# Reshaping a Nanobody Interface, One Mutation at a Time

The target is the heavy-metal-associated domain-containing protein from Clostridia, and the binder is a nanobody.

Target sequence: MKTIRLRFTGTACAACCAKIEDEIRKLNGVGDVSISVMTGLVKIKLDPEKKESILKESKAIFDRIEPSAQFQI

Starting nanobody: QVQLVESGGGLVQAGGSLRLSCAASGSIDKIYFMGWYRQAPGKQREVVATSMRSGLIFYADSVKGRFTISRDNDKNTVDLQMNNLKPEDTADYYCRAFVEDDDGQFGGYWGQGTQVTVSS

The two are predicted to dock like this:
Amino acid sequence: MKTIRLRFTGTACAACCAKIEDEIRKLNGVGDVSISVMTGLVKIKLDPEKKESILKESKAIFDRIEPSAQFQI
Amino acid sequence: QVQLVESGGGLVQAGGSLRLSCAASGSIDKIYFMGWYRQAPGKQREVVATSMRSGLIFYADSVKGRFTISRDNDKNTVDLQMNNLKPEDTADYYCRAFVEDDDGQFGGYWGQGTQVTVSS
Repeated sequence: MKTIRLRFTGTACAACCAKIEDEIRKLNGVGDVSISVMTGLVKIKLDPEKKESILKESKAIFDRIEPSAQFQI
Repeated sequence: QVQLVESGGGLVQAGGSLRLSCAASGSIDKIYFMGWYRQAPGKQREVVATSMRSGLIFYADSVKGRFTISRDNDKNTVDLQMNNLKPEDTADYYCRAFVEDDDGQFGGYWGQGTQVTVSS
């Protein structure tokens, strides 16, 4: 698996970020997820062959749980 | 692009019912989710109910057992049946959809909102 580093902008709460981490971790091909509320850093350890689908699903998860945040992919 | 159109809002007495409907139209390849959000005056917008492409459904605790979300994937519509309405359900209700268009662009879209007022 490979770790990729991405960002979100806008407003997110710590509880919402924890829910987003939990849902992204359940995606097929995801090994680890961390979201920093303070910096907007999103780290995802994933299977590179599934990267595009994981990022699209992750952006939809962000949008559903925290619509005021914009996950940049 | 994509447009969302809500309908069904209005004024209702406490204990009454309303049905909201939202239709998505435009250049749509895939809808990841559709759902309903609401914002009361002076409050943050909150999720009410969402229907995911997987078939999973989420409800806010405050509406469980009273509201039912249903989705028609052929028509790209999402409805919210609101029963046993309470004054605290008074808000602007917004439809949201997260959509991938025919060109592979994807993002979230909001409807214009529909006002629900529940009088005591």

Residues are numbered sequentially along each chain shown. All structures and effects described here come from computation, not from the bench, and real binding may differ.

## CDR3 at position 106

The first mutant carried F106S, in CDR3 of the nanobody. It was predicted to be neutral, so the starting design remained the parent. Phe106 had rested against the target's Lys56, Lys59 and Ile73, while Ser106 kept only a faint touch on Lys59. The binder's Tyr32 also lost its contact with the target's Lys56. Serine is small and polar, so a penalty might have been expected; the contacts do not explain why none appeared.

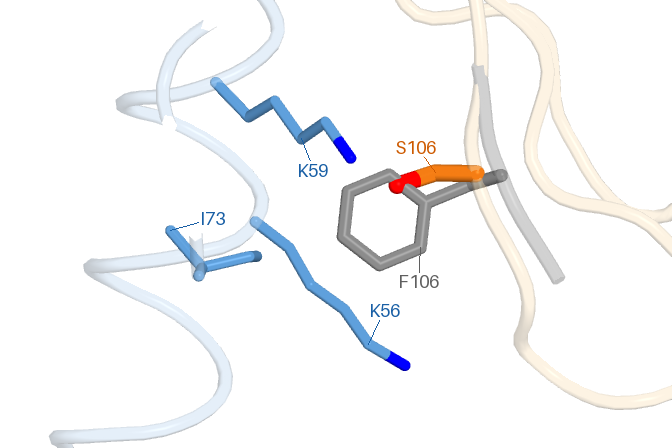
F106S in close-up, with the old side chain in gray, the new one in orange and the target's Lys56, Lys59 and Ile73 in blue. Each close-up shows one of several predicted models, with close polar atoms joined by dashes; the text follows the consensus of the predictions, so the two can differ.

## CDR1 at position 33

Next came F33Y, in CDR1. This mutation, too, was predicted to be neutral, and the parent was kept. Phe33 had lain against the target's Asp63 and Arg64. Tyr33 held both contacts and added hydrogen bonds to the side chain and the backbone of Asp63. Elsewhere, the binder's Trp110 lost its contact with the target's Pro67. Perhaps the polar gain and the loss at Trp110 roughly cancelled.

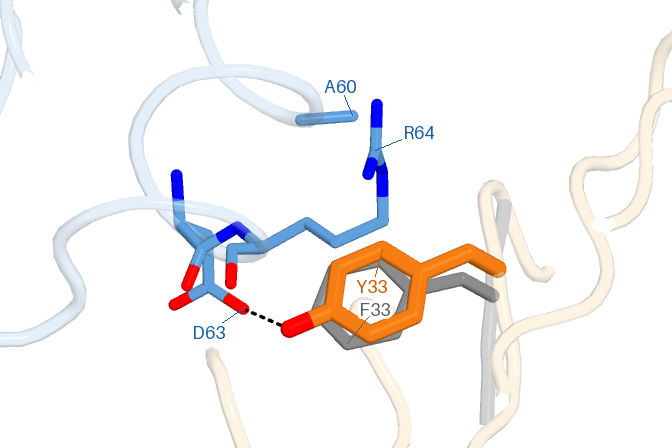
F33Y in close-up, with the target's Ala60, Asp63 and Arg64.

## The middle of CDR3: Phe98 and Glu100

The next mutant combined two CDR3 mutations, F98R and E100Y. Its predicted affinity fell sharply, and the parent stood. Phe98 had packed against the target's Lys59, Ala60 and Asp63, and Glu100 had formed a salt bridge with the target's Lys56. The model could not place either new side chain reliably. One plausible reason is charge: the pair replaced an acid with a neutral residue and brought a positive arginine close to lysines. The two effects cannot be separated here.

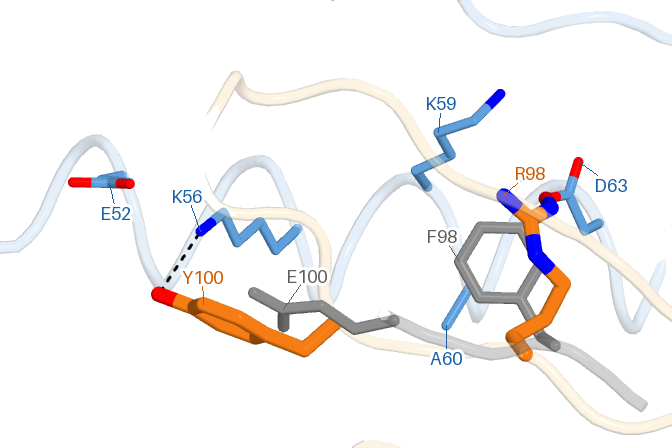
F98R and E100Y in close-up, with the target's Glu52, Lys56, Lys59, Ala60 and Asp63.

E100L then tested position 100 alone. It was predicted to be deleterious, though less severely than the pair, and was not carried forward. Glu100 had offered a negative charge to the target's positive Lys56. Leucine has no charge to offer, which probably accounts for the weaker prediction, although the model gave no dependable position for Leu100.

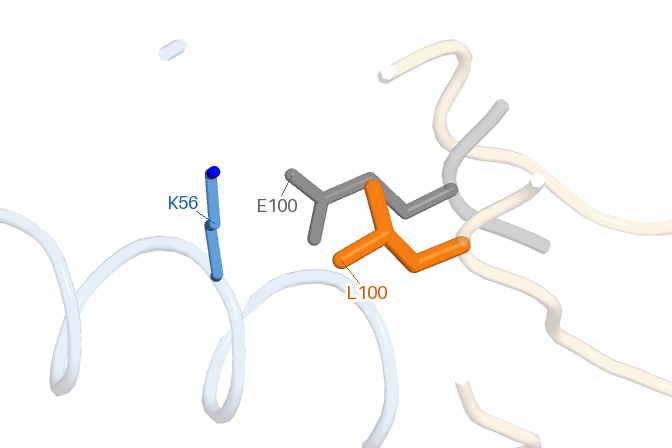
E100L in close-up, with the target's Lys56.

## CDR2 and CDR3 together, then CDR1

The following mutant joined T50H in CDR2 to F106Y in CDR3. It ranked far lower than the parent, which was retained. Thr50 had touched the target's Arg64, and Phe106 had covered Lys56, Lys59 and Ile73. Neither replacement settled into a trustworthy position, so the contacts cannot show which mutation did the harm. Histidine is much bulkier than threonine and may have fitted poorly beside Arg64, but that remains a guess.

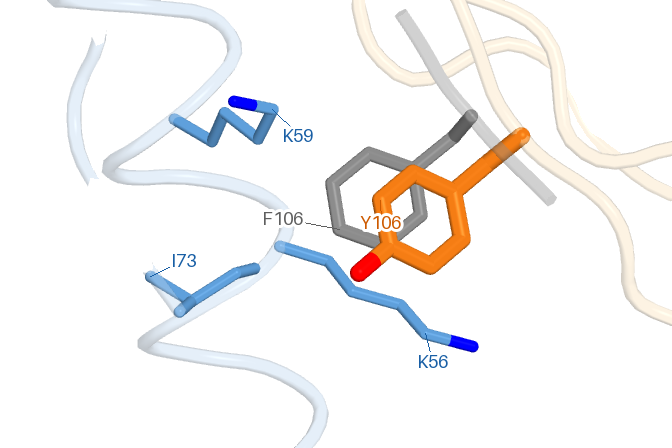
F106Y in close-up, with the target's Lys56, Lys59 and Ile73.

F33N returned to CDR1. The mutation was predicted to diminish binding severely, and the parent stayed unchanged. The aromatic ring of Phe33 had packed on the target's Asp63 and Arg64, whereas Asn33 had no well-defined pose. Asparagine is smaller, polar and has no ring. Since tyrosine had been tolerated at this position, the aromatic ring appears to be what mattered.

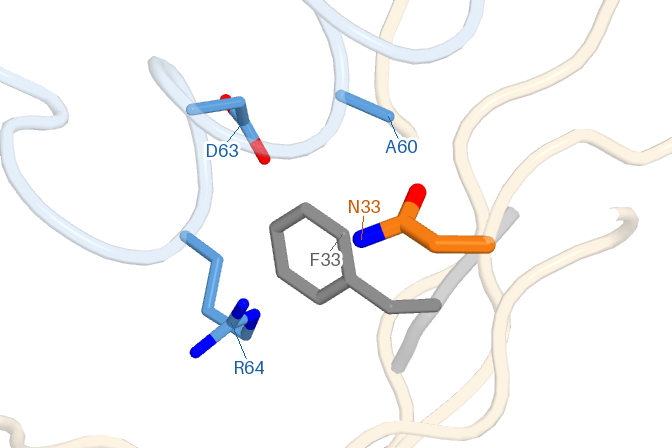
F33N in close-up, with the target's Ala60, Asp63 and Arg64.

## CDR1 at position 29

D29T, also in CDR1, was tried next. It was predicted to be beneficial, and the mutant carrying Thr29 became the new parent. Neither Asp29 nor Thr29 made a lasting contact with the target, so the contacts leave the gain unexplained. The mutation did remove a negative charge from the binder, which might have had an indirect effect.

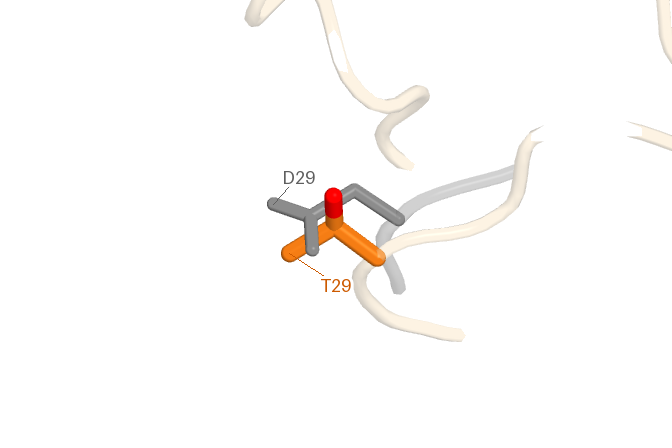
D29T in close-up, with no target residue near enough to be drawn.

## CDR2 facing Arg64

On the Thr29 parent, T50N in CDR2 was combined with F98Y in CDR3. The modelled interaction became much weaker, and the parent was kept. Thr50 had packed on the target's Arg64, which Asn50 only grazed. Tyr98 gained a hydrogen bond to the target's Asp63 and stayed against Ala60 and Asp63, but it left Lys59. Around them, the binder's Arg96 lost its salt bridge with Asp63, Phe33 let go of Asp63, and Tyr37 came away from Pro67. Met52 picked up Ile61. One new hydrogen bond probably could not repay so many losses, whichever mutation caused them.

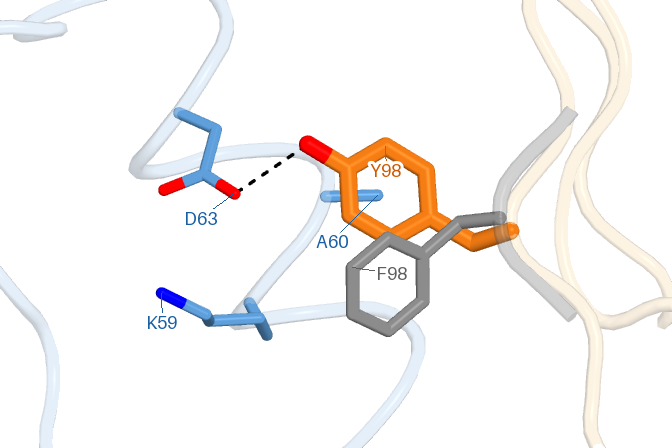
F98Y in close-up, with the old binder laid onto the new pose and the target's Lys59, Ala60 and Asp63 drawn.

M52V changed the neighbouring CDR2 position on its own. It was predicted to boost binding, and Val52 joined Thr29 in the new parent. Met52 had packed on the target's Arg64, and the shorter, branched valine did the same. The visible gain lay in CDR1, where the binder's Lys30 now formed a salt bridge with the target's Glu57. That pairing of opposite charges may have contributed to the improvement.

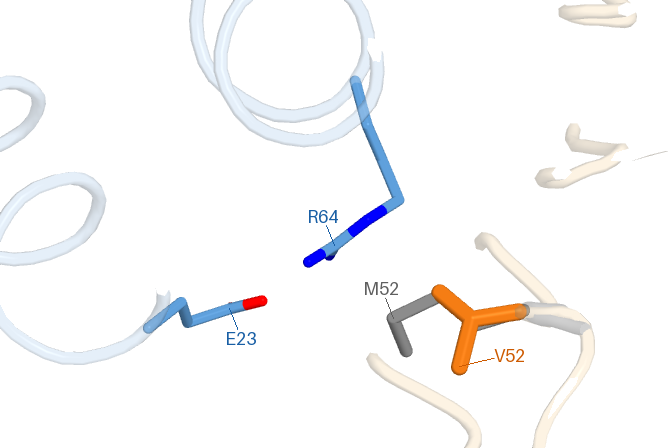
M52V in close-up, with the target's Glu23 and Arg64.

## Phe98 and its neighbours

F98L put a different greasy side chain at the centre of CDR3. Predicted affinity fell steeply, leaving the parent with Thr29 and Val52 in place. Phe98 had contacted the target's Lys59, Ala60 and Asp63; Leu98 kept the first two but lost Asp63. The salt bridge between the binder's Lys30 and the target's Glu57 disappeared as well. Leucine is hydrophobic but lacks a ring, so greasiness alone seems not to have been enough here.

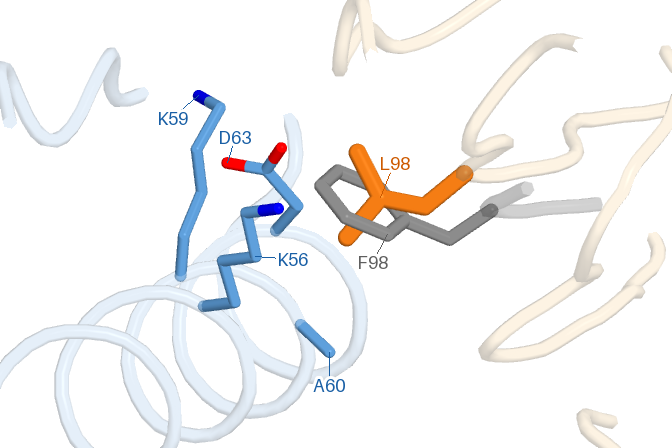
F98L in close-up, with the target's Lys56, Lys59, Ala60 and Asp63.

The next mutant paired R53L, in CDR2, with the same F98L. It too ranked far below the parent, which did not change. Arg53 had made no steady contact with the target, and neither Leu53 nor Leu98 was placed with any certainty. Because F98L had already done poorly by itself, this result says little about position 53.

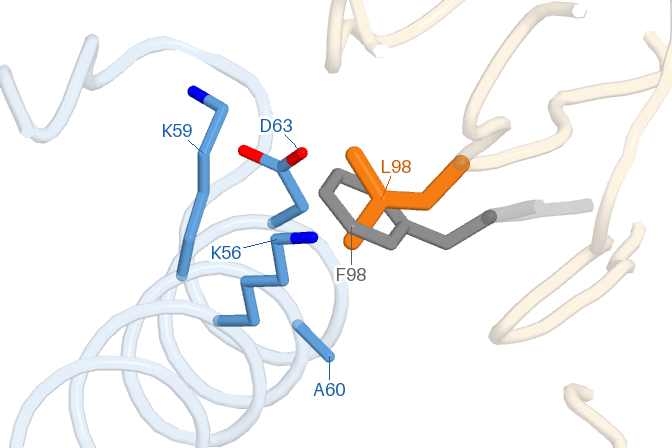
F98L, from the mutant that also carried R53L, with the target's Lys56, Lys59, Ala60 and Asp63.

## Val52, alone and with CDR3

V52L enlarged the CDR2 side chain that faces the target's Arg64. The mutation was predicted to be deleterious, and Val52 stayed in the parent. Leu52 still packed on Arg64, so the direct contact survived. What vanished were the salt bridge from the binder's Lys30 to the target's Glu57 and the contact between the binder's Phe33 and the target's Ala60. Leucine's extra bulk may have disturbed these neighbours.

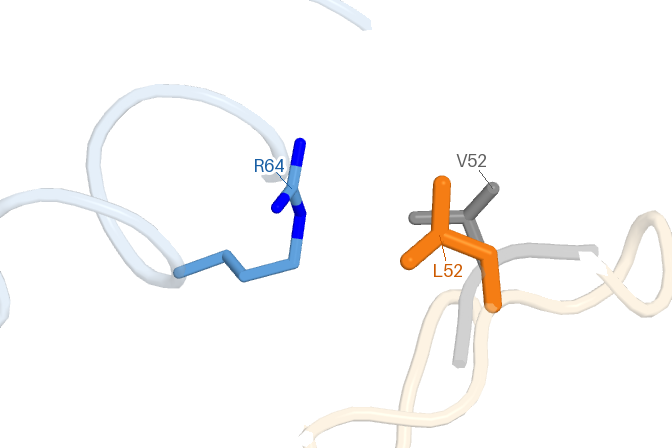
V52L in close-up, with the target's Arg64.

V52L was then combined with F98L. The pair was predicted to weaken binding greatly, and the parent stood. Val52 had packed on the target's Arg64, and Phe98 on Lys59, Ala60 and Asp63, but the model was unsure where either leucine belonged. Each mutation had already ranked lower alone, so the poor result for the pair was consistent with both.

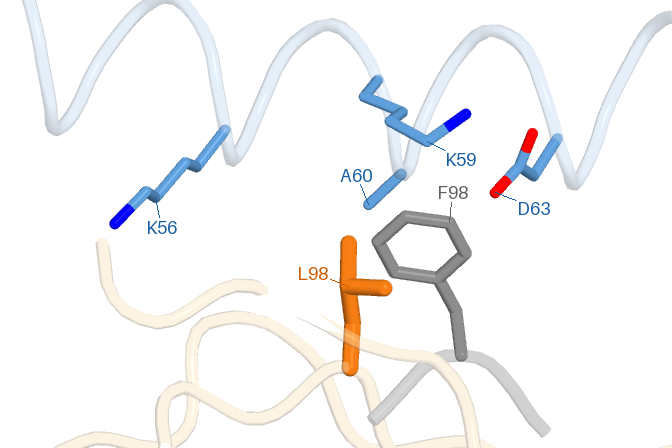
F98L, from the mutant that also carried V52L, with the target's Lys56, Lys59, Ala60 and Asp63.

Another mutant placed V52L beside E100Q in CDR3. It ranked far lower, and the parent was unchanged. Leu52 again held the target's Arg64, but Gln100 merely brushed Lys56, where Glu100 had made a salt bridge. The binder's Phe33 also lost the target's Ala60. Glutamine is close to glutamate in size but carries no charge, so the missing charge is a likely part of the cost, alongside V52L.

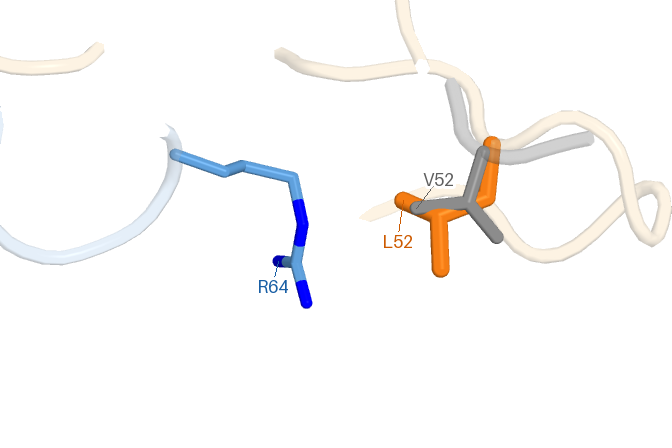
V52L, from the mutant that also carried E100Q, with the target's Arg64.

## CDR3 with position 53

F98Y and F106L were tested together in CDR3. The mutant was predicted to be deleterious, and the parent was kept. Tyr98 retained the contacts of Phe98 with the target's Lys59, Ala60 and Asp63. Leu106 kept Lys56 and Lys59 but dropped Ile73, and the salt bridge between the binder's Lys30 and the target's Glu57 was lost. Losing that charge pair may have hurt, but neither mutation can be singled out.

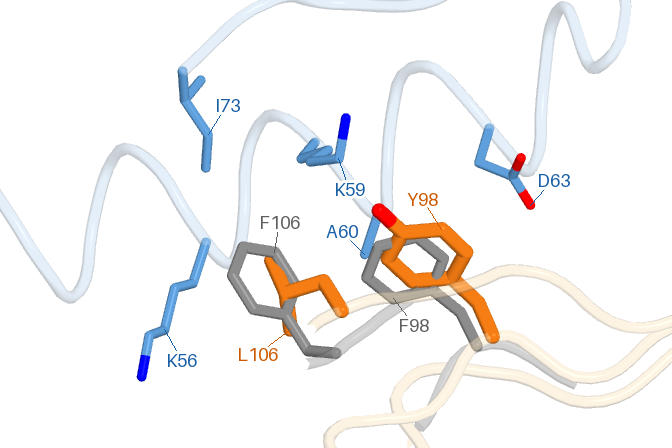
F98Y and F106L in close-up, with the target's Lys56, Lys59, Ala60, Asp63 and Ile73.

R53L in CDR2 then came with F106M in CDR3. Together they were predicted to be beneficial, and both entered the parent. Neither Arg53 nor Leu53 had a steady partner on the target. Met106 kept Lys56 and Lys59 while giving up Ile73, and the binder's Phe33 lost Ala60. In return, the binder's Arg96 gained a contact with the target's Pro67. Methionine's flexible, greasy chain may suit the lysines, but the pair was never split, so credit stays shared.

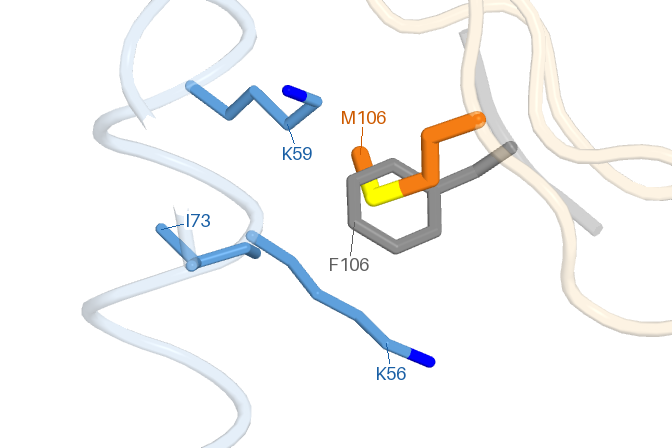
F106M in close-up, with the target's Lys56, Lys59 and Ile73.

## The complete interface

This last mutant was the best overall. It carries D29T, M52V, R53L and F106M, and it is predicted to bind far better than the starting design, with moderate confidence in the modelled interface.

Final nanobody: QVQLVESGGGLVQAGGSLRLSCAASGSITKIYFMGWYRQAPGKQREVVATSVLSGLIFYADSVKGRFTISRDNDKNTVDLQMNNLKPEDTADYYCRAFVEDDDGQMGGYWGQGTQVTVSS

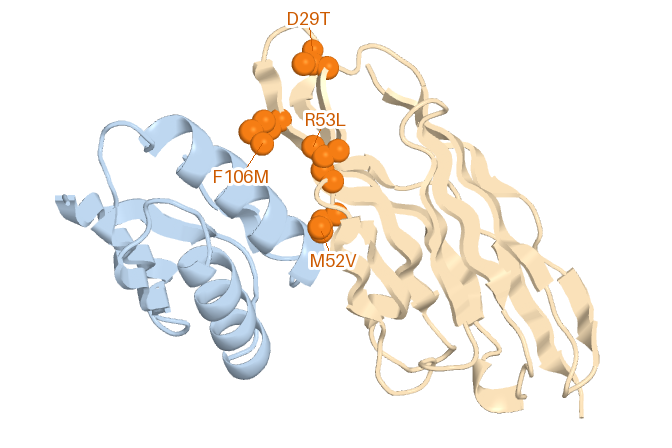
The whole final complex, with the target in pale blue, the binder in pale orange and the side chains that differ from the start as orange spheres.

## What this target wants from a binder

The predictions favor a nanobody that sets aromatic side chains among the target's charged residues and matches those charges with opposite ones.

Position 98 is the most demanding. Phenylalanine is favored against the target's Lys59, Ala60 and Asp63; leucine alone was costly, and every mutant with tyrosine or arginine there also ranked lower, though always alongside a second mutation. Position 33 needs an aromatic ring beside Asp63 and Arg64: phenylalanine and tyrosine were predicted to be equivalent, and asparagine was poor.

Position 100 calls for a negative charge facing the target's Lys56. Leucine was unfavorable, and the mutants with glutamine or tyrosine fared badly in combination. The binder's Arg96, paired with the target's Asp63, was never mutated, but its salt bridge is present in the final model and seems worth keeping.

At position 52, compact valine is favored over both methionine and leucine near Arg64. Threonine at 50 is the cautious choice, since histidine and asparagine appeared only in mutants that ranked far lower, each with a partner mutation. Position 106 is more forgiving: serine was neutral, and methionine succeeded together with Leu53, while tyrosine and leucine appeared only in weaker pairs.

Threonine at 29 is favored for reasons the contacts do not show. What to avoid is clearer: removing the ring at 33 or 98, removing the acid at 100, or adding bulk to valine at 52.